The target is phosphoglycerate mutase (2,3-diphosphoglycerate-dependent) from Eubacteriaceae.

Target sequence: MKFTLVRHVETTGNYENRFAGVTETLYTQKGKEQFIKLTNALKEYKVDNIYSSPISRALNIANKIGEYTNTEVKVIDVLSEMNFGIFENLTFEEVVRDHNEHWLGWESDYLNYQIPEGDSLKLFHQRISDFLDTIKNEDGTCMIVCHGGTIQSIVTHLLNLQVLDRWHFHIPLGGIVEISYKENFGMLNKLHSLV

Starting nanobody, numbered sequentially along the chain: QVQLQESGGGLVQPGGSLRLSCAASGTLDIFGAYGWYRQAPGKERELVASIIGPGLTKYAESVEGRFTISRDNVKNTLYLQMNSLKPEDTAMYYCRDFIRDSWGQGTQVTVSS

This is the structural model for those sequences.
Amino acid sequence: MKFTLVRHVETTGNYENRFAGVTETLYTQKGKEQFIKLTNALKEYKVDNIYSSPISRALNIANKIGEYTNTEVKVIDVLSEMNFGIFENLTFEEVVRDHNEHWLGWESDYLNYQIPEGDSLKLFHQRISDFLDTIKNEDGTCMIVCHGGTIQSIVTHLLNLQVLDRWHFHIPLGGIVEISYKENFGMLNKLHSLV
Amino acid sequence: QVQLQESGGGLVQPGGSLRLSCAASGTLDIFGAYGWYRQAPGKERELVASIIGPGLTKYAESVEGRFTISRDNVKNTLYLQMNSLKPEDTAMYYCRDFIRDSWGQGTQVTVSS
Repeated sequence: MKFTLVRHVETTGNYENRFAGVTETLYTQKGKEQFIKLTNALKEYKVDNIYSSPISRALNIANKIGEYTNTEVKVIDVLSEMNFGIFENLTFEEVVRDHNEHWLGWESDYLNYQIPEGDSLKLFHQRISDFLDTIKNEDGTCMIVCHGGTIQSIVTHLLNLQVLDRWHFHIPLGGIVEISYKENFGMLNKLHSLV
Repeated sequence: QVQLQESGGGLVQPGGSLRLSCAASGTLDIFGAYGWYRQAPGKERELVASIIGPGLTKYAESVEGRFTISRDNVKNTLYLQMNSLKPEDTAMYYCRDFIRDSWGQGTQVTVSS
């Protein structure tokens, strides 16, 4: 399988430095400009399948590319960003003020600590890996429109890396990652910003 | 544009400790990448410590076990705790945001008897 991974553009959550996993956010003015640049850059990216996170900031991009390429968009719930639970839509200052105990717990063990009402990094990575295992050995090309954390999980899984190796991969807003995967071997071919 | 400003340098005896601070003018990203560099007189600037994402840290061999990089995302401040200081640690110390490619102006550390 050849993968084209797309991170959504700037939202109010990104601009305000809020935890935005499952929280619905709006594009900033800069994000609206980035949306036009990104979807125009991808309008001739013909793929066999388009998969999308259900979250609007990603799905809006996937739907626009699907319109341009006349390709069905398949919404996949597990491609959502990490669910930050009780941290959702809070700034870091608000998290420390209102939930410091849980922040310290998460900071001490990012992999295993499950944020109340949310994910652990391990659970988050597993649901993405399970989905990838259903498609990675198929022939052809796909696009996955999703989130920074989701793309980091996809990259680490397809390259047979450890979950915590994800921090080596900086996925910019409006960024693209291209991976070729065959016979239990992934190759990172591209990582750059399109916006 | 995030601006960075170092503080906490000074004169210290061998075996002493210092804690350097790097205050950011904006928000530090908990998934960002930051580091401390140093430059001794007549030498090139070298990476001393880095922190990437929530907690991936790396240290130069010459400081491992003696220095600790950390950050406080409430105060938007990066720290370098320097213990068991040696004369060869004498340098100008700089903080860096790797993603934005921005640097502080530096703080002098001098280790002498």

All structures and effects described here are computed predictions, not experimental measurements.

## Trial 1

Problem: The best design so far, called the parent, is initially the starting nanobody. How does it respond to Ile30→Val/Leu56→Ile, in CDR1 and CDR2 respectively?

Solution: Predicted affinity is essentially unchanged, and neither swap is kept. The parent cannot be placed reliably on the target. In the variant, Val30 rests against the target's Phe92 and Trp103, and Ile56 against its Trp167, yet these hydrophobic contacts bring no clear gain.

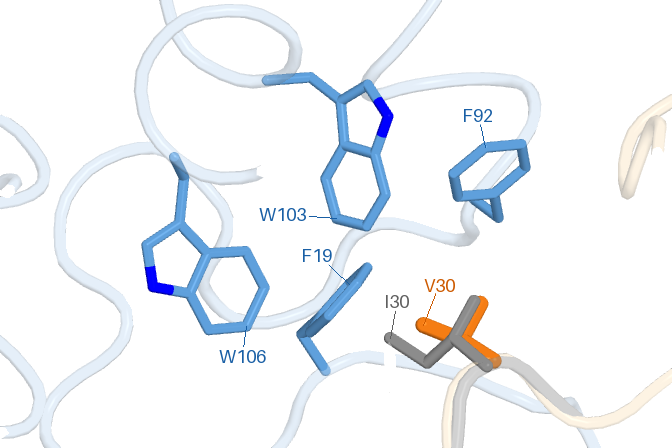
Ile30→Val is shown with target Phe19, Phe92, Trp103 and Trp106, with the old side chain gray, the new one orange and the target's residues blue. In every panel, a dashed line is a polar contact in that particular model; the description keeps to bonds found in a majority of the models.

## Trial 2

Problem: What does Thr27→Asp/Phe31→Tyr do in CDR1?

Solution: The pair is predicted to impair binding and is dropped. It adds a negative charge and a ring hydroxyl, but neither design has a dependable placement, so contacts cannot explain the decline.

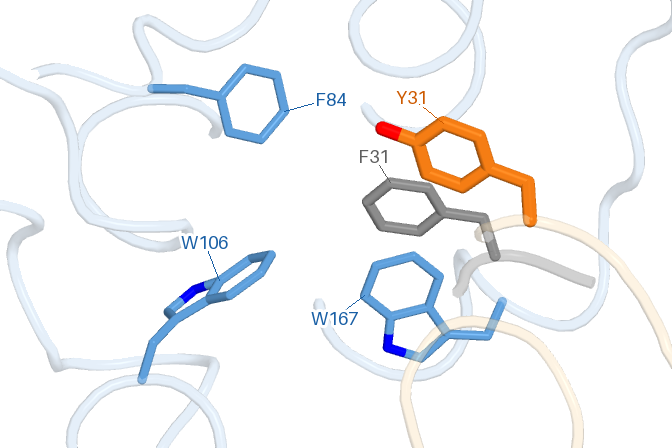
Phe31→Tyr is shown with target Phe84, Trp106 and Trp167.

## Trial 3

Problem: How does Ile30→Val/Ala33→Pro, also in CDR1, compare with the parent?

Solution: It scores above the parent and replaces it. The nanobody now has a defined position, with Val30 against target Phe92. Pro33 makes no lasting contact but may stiffen the loop. Since Val30 brought no gain alongside Ile56, proline may matter here, though neither swap is tested alone.

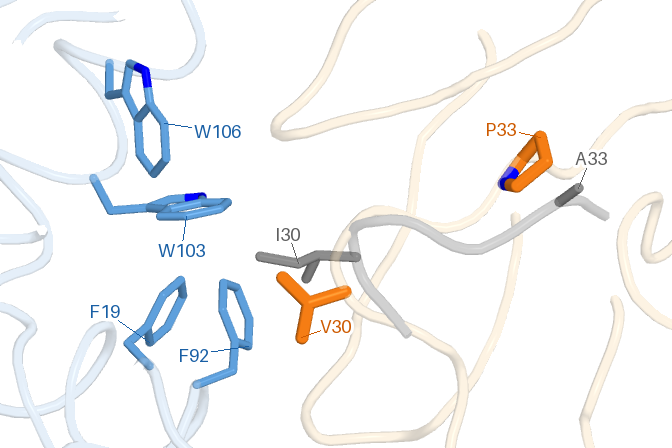
Ile30→Val/Ala33→Pro is shown with target Phe19, Phe92, Trp103 and Trp106.

## Trial 4

Problem: What follows from Val30→Tyr/Leu56→Gln, in CDR1 and CDR2?

Solution: The swaps are predicted to be tolerated, without real benefit, so the parent stays. Tyr30 retains valine's contact with target Phe92 and also reaches Trp103. Leu56 lies against target Tyr110, whereas Gln56 hydrogen-bonds to Trp167. The binder's Phe31 also loses target Phe19, so gains and losses may cancel.

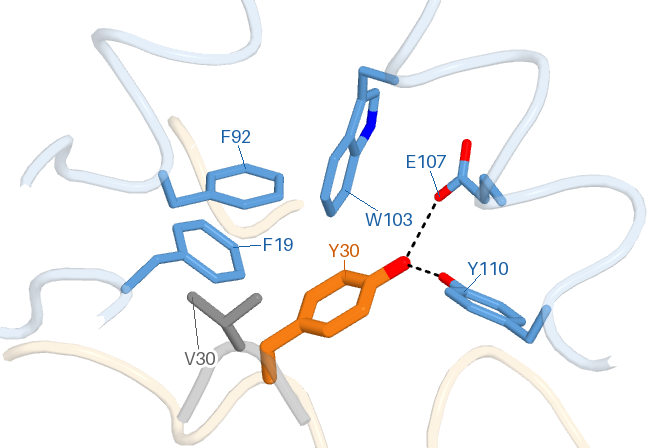
Val30→Tyr is shown with target Phe19, Phe92, Trp103, Glu107 and Tyr110.

## Trial 5

Problem: How does CDR2 take Ile52→Phe/Gly55→Arg?

Solution: Predicted affinity is much lower, and the pair is discarded. In the parent, Ile52 meets target Trp167 and Gly55 only grazes Glu107. The variant has no reliable placement. Arginine might seem a good partner for that glutamate, but both swaps add bulk, and losing glycine may also strain the loop.

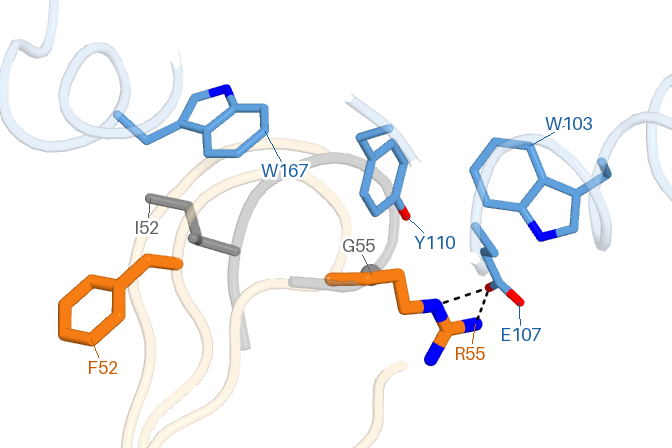
Ile52→Phe/Gly55→Arg is shown with target Trp103, Glu107, Tyr110 and Trp167.

## Trial 6

Problem: What is the effect of Pro54→Val/Arg100→Glu, in CDR2 and CDR3?

Solution: The pair is computed to be favorable and is carried forward. Pro54 touches target Trp103, Trp106, Tyr110 and Trp167. Val54 trades Trp167 for Glu107 and keeps the rest, while the binder's Val30 gains Trp103. A compact, branched side chain plausibly suits this aromatic surface. Residue 100 has no steady contact before or after, but its charge reversal may still contribute.

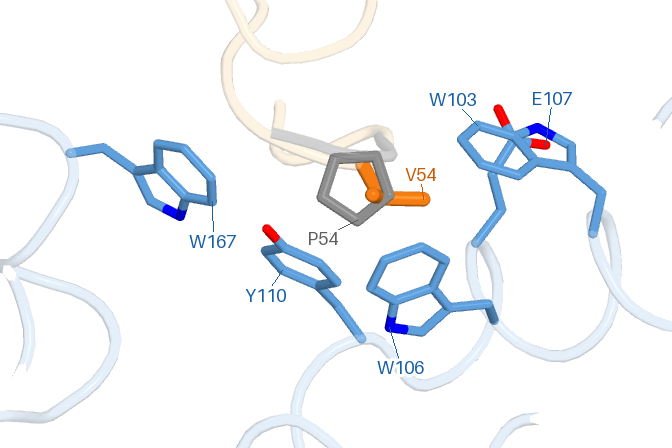
Pro54→Val is shown with target Trp103, Trp106, Glu107, Tyr110 and Trp167.

## Trial 7

Problem: How does Phe31→Asn/Leu56→Pro, in CDR1 and CDR2, fare?

Solution: It is predicted to be severely damaging, so the parent stands. Phe31 nestles among target Phe19, Phe84, Trp106 and Trp167, and Leu56 lies against Tyr110 and Leu164. The variant cannot be positioned with confidence. Small, polar asparagine probably cannot replace a ring in that aromatic cluster, and proline may distort CDR2.

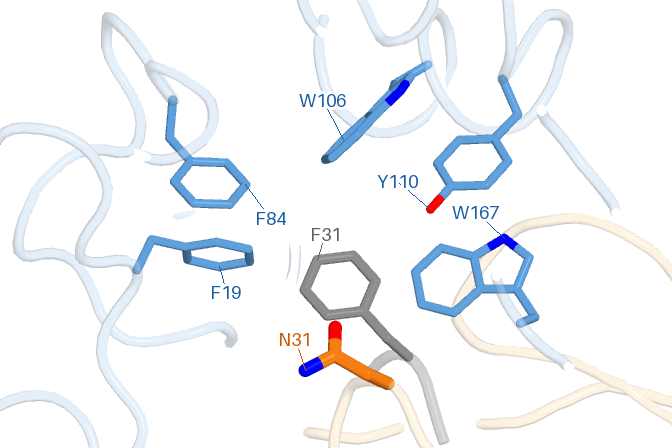
Phe31→Asn is shown with target Phe19, Phe84, Trp106, Tyr110 and Trp167, with the variant laid onto the parent's pose.

## Trial 8

Problem: What happens with the aromatic swaps Val30→Trp/Leu56→Phe, in CDR1 and CDR2?

Solution: The variant scores far below the parent and is set aside. Val30 fits against target Phe19, Phe92 and Trp103, and Leu56 against Tyr110 and Leu164, but the variant's position is uncertain. Crowding is possible, although Tyr30 was tolerated in an earlier parent, so a ring at position 30 is not necessarily harmful.

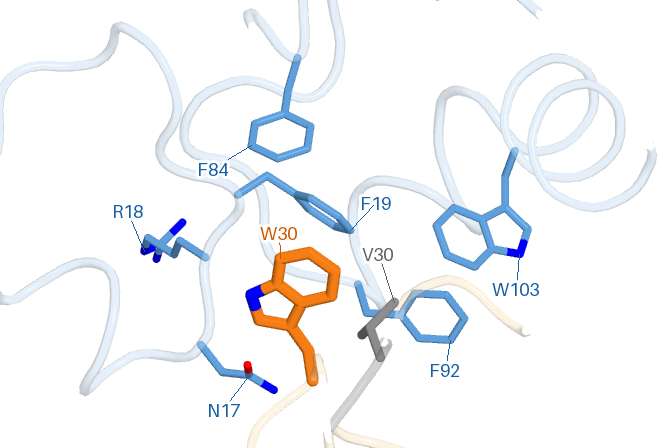
Val30→Trp is shown with target Phe19, Phe84, Phe92 and Trp103.

## Trial 9

Problem: Where does Thr27→Ile/Gly53→Thr, in CDR1 and CDR2, stand against the parent?

Solution: Its predicted affinity is lower, and it is not kept. Residue 27 contacts target Asn17 either way. Gly53 just brushes target Tyr110 and Trp167, whereas Thr53 sits against Trp167, and the binder's Phe31 loses that tryptophan. Threonine may be gaining its contact at the expense of a more useful one.

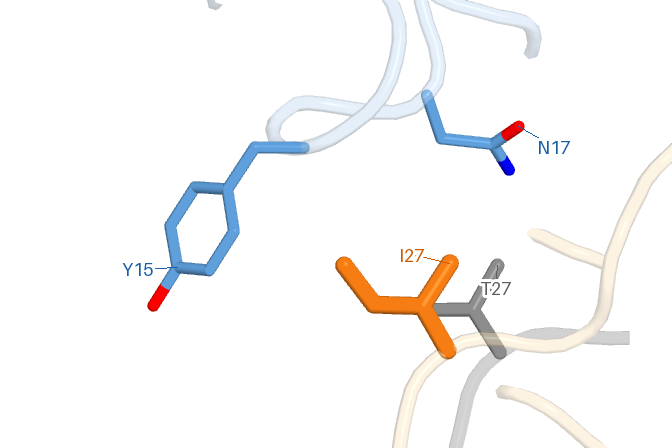
Thr27→Ile is shown with target Tyr15 and Asn17.

## Trial 10

Problem: What does Val54→Phe/Leu56→Met do in CDR2?

Solution: It is predicted to impair binding sharply, leaving the parent in place. Val54 sits against target Trp103, Trp106, Glu107 and Tyr110, with Leu56 on Tyr110 and Leu164. No trustworthy complex emerges for the variant. Both swaps are hydrophobic, so shape is the likelier problem, perhaps a ring too large for valine's space.

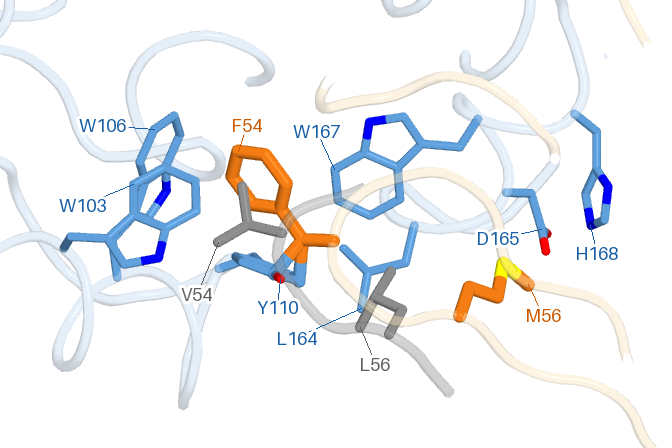
Val54→Phe/Leu56→Met is shown with target Trp103, Trp106, Tyr110, Leu164 and Trp167.

## Trial 11

Problem: How does the parent respond to Phe31→Met/Val54→Asn, in CDR1 and CDR2?

Solution: The swaps are computed to be highly unfavorable and are dropped. Phe31 and Val54 both lean on target Trp106 and nearby rings, and without them the placement becomes unreliable. Methionine lacks a flat face for aromatic packing, and asparagine puts a polar amide on a largely nonpolar patch. Either could be responsible.

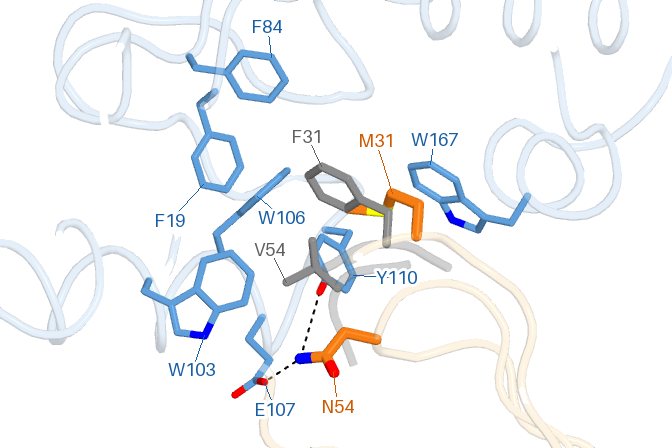
Phe31→Met/Val54→Asn is shown with target Phe19, Phe84, Trp103, Trp106, Tyr110 and Trp167.

## Trial 12

Problem: What comes of the neighboring CDR2 swaps Gly53→Leu/Val54→Tyr?

Solution: Predicted affinity is far lower, and the parent is retained. Gly53 skims target Tyr110 and Trp167, while Val54 already fills the space by Trp103 and Trp106. The variant finds no convincing position, perhaps because this stretch of loop lies too close to the target for larger side chains.

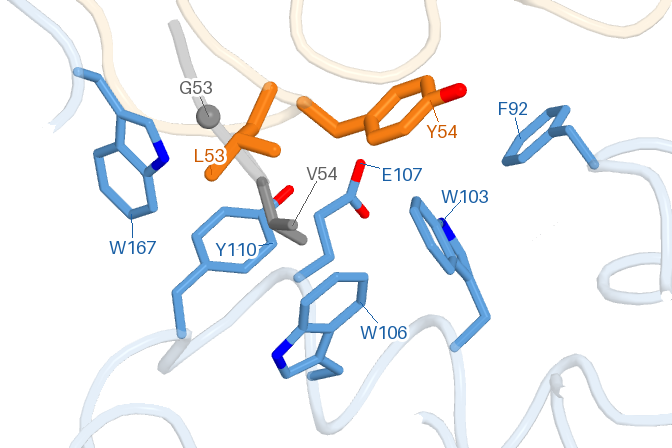
Gly53→Leu/Val54→Tyr is shown with target Trp103, Trp106, Glu107, Tyr110 and Trp167.

## Trial 13

Problem: What is the result of Phe31→Asn/Leu56→Val, in CDR1 and CDR2?

Solution: The variant scores well below the parent, a large drop, and is discarded. Phe31's packing in the target's aromatic cluster and Leu56's against Tyr110 and Leu164 give way to an uncertain placement. Valine is a milder replacement than the proline of trial 7, so suspicion falls on the shared Asn31, though position 56 changes both times.

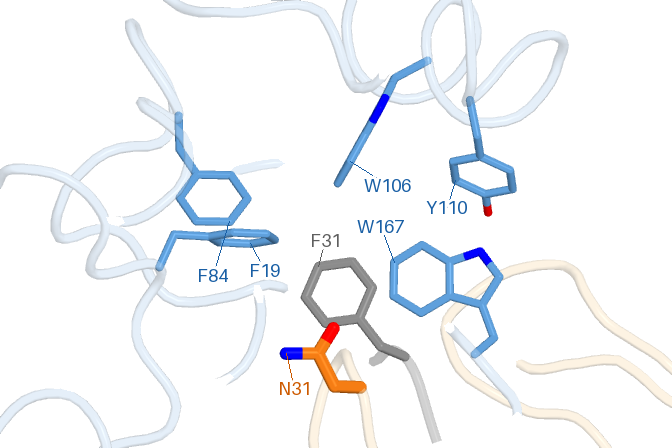
Phe31→Asn is shown with target Phe19, Phe84, Trp106, Tyr110 and Trp167.

## Trial 14

Problem: How does Thr27→Ile/Ile52→Ala, in CDR1 and CDR2, fare?

Solution: The pair is predicted to be advantageous and gives the new parent. Ile27 keeps the contact with target Asn17, and Ala52 still reaches Trp167. The binder's Leu56 loses target Tyr110 and its Val74 loses Glu93, so the contacts do not explain the gain. Ile27 also appears in trial 9, which suggests that Ala52 is a better companion than Thr53, perhaps by leaving room around Trp167.

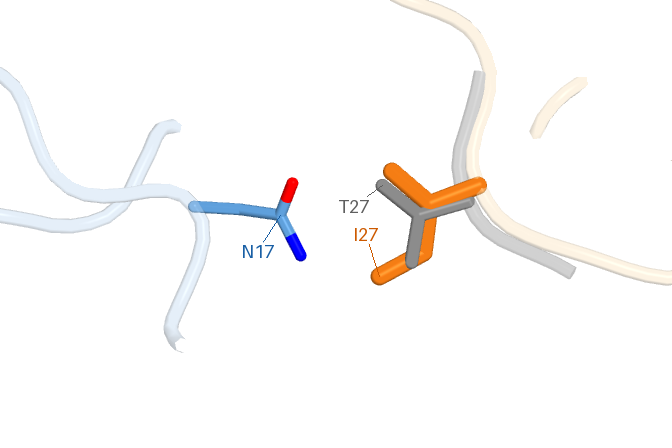
Thr27→Ile is shown with target Asn17.

## Trial 15

Problem: What does Val30→Phe/Val54→Trp do in CDR1 and CDR2?

Solution: It is predicted to be very damaging and is not adopted. Val30 touches target Phe92 and Trp103, and Val54 touches Trp103, Trp106, Glu107 and Tyr110. With rings at both positions, the nanobody cannot be placed reliably. Given the earlier tolerance of Tyr30 and the declines with Phe54 and Tyr54, Trp54 is the likelier cause.

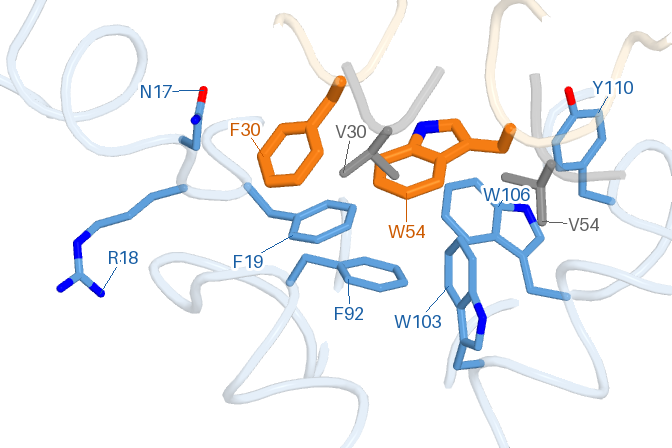
Val30→Phe/Val54→Trp is shown with target Phe19, Phe92, Trp103, Trp106 and Tyr110.

## The overall best design

The best design comes from trial 14 and carries Thr27→Ile/Ile30→Val/Ala33→Pro/Ile52→Ala/Pro54→Val/Arg100→Glu. Its predicted affinity is much higher than that of the start, and its interface is modelled with moderate confidence.

Final sequence: QVQLQESGGGLVQPGGSLRLSCAASGILDVFGPYGWYRQAPGKERELVASIAGVGLTKYAESVEGRFTISRDNVKNTLYLQMNSLKPEDTAMYYCRDFIEDSWGQGTQVTVSS

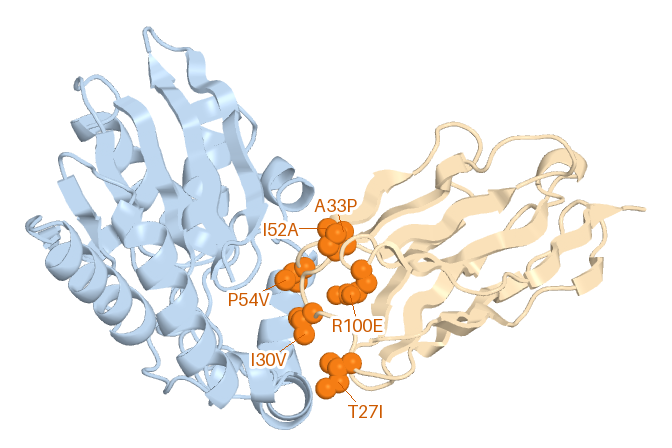
The whole final complex is shown with the target pale blue, the binder pale orange and the side chains that differ from the start as orange spheres.

## What this target wants

The predictions favor closely fitted hydrophobic side chains against the target's aromatic helices and loops. The binder's Phe31 is central, meeting target Phe19, Phe84, Trp106 and Trp167. Compact valines suit position 54, against Trp103, Trp106, Glu107 and Tyr110, and position 30, against Phe92 and Trp103. Small residues are favored near Trp167, with alanine at 52 and glycine at 53.

Around this core, the binder's Ile27 meets target Asn17, Leu56 meets Leu164, and Ile99 in CDR3 meets His170. In the framework, Asn73 and Val74 rest on target Phe92, with Val74 also reaching Val96. Pro33 and Glu100 arrive in favorable pairs without steady contacts of their own.

The predictions argue against replacing Phe31, putting a ring or asparagine at 54, or adding bulk at 52, 53 or 55. Positions 30 and 56 tolerate some variation. Because every trial pairs two swaps, these preferences for individual positions remain inferences.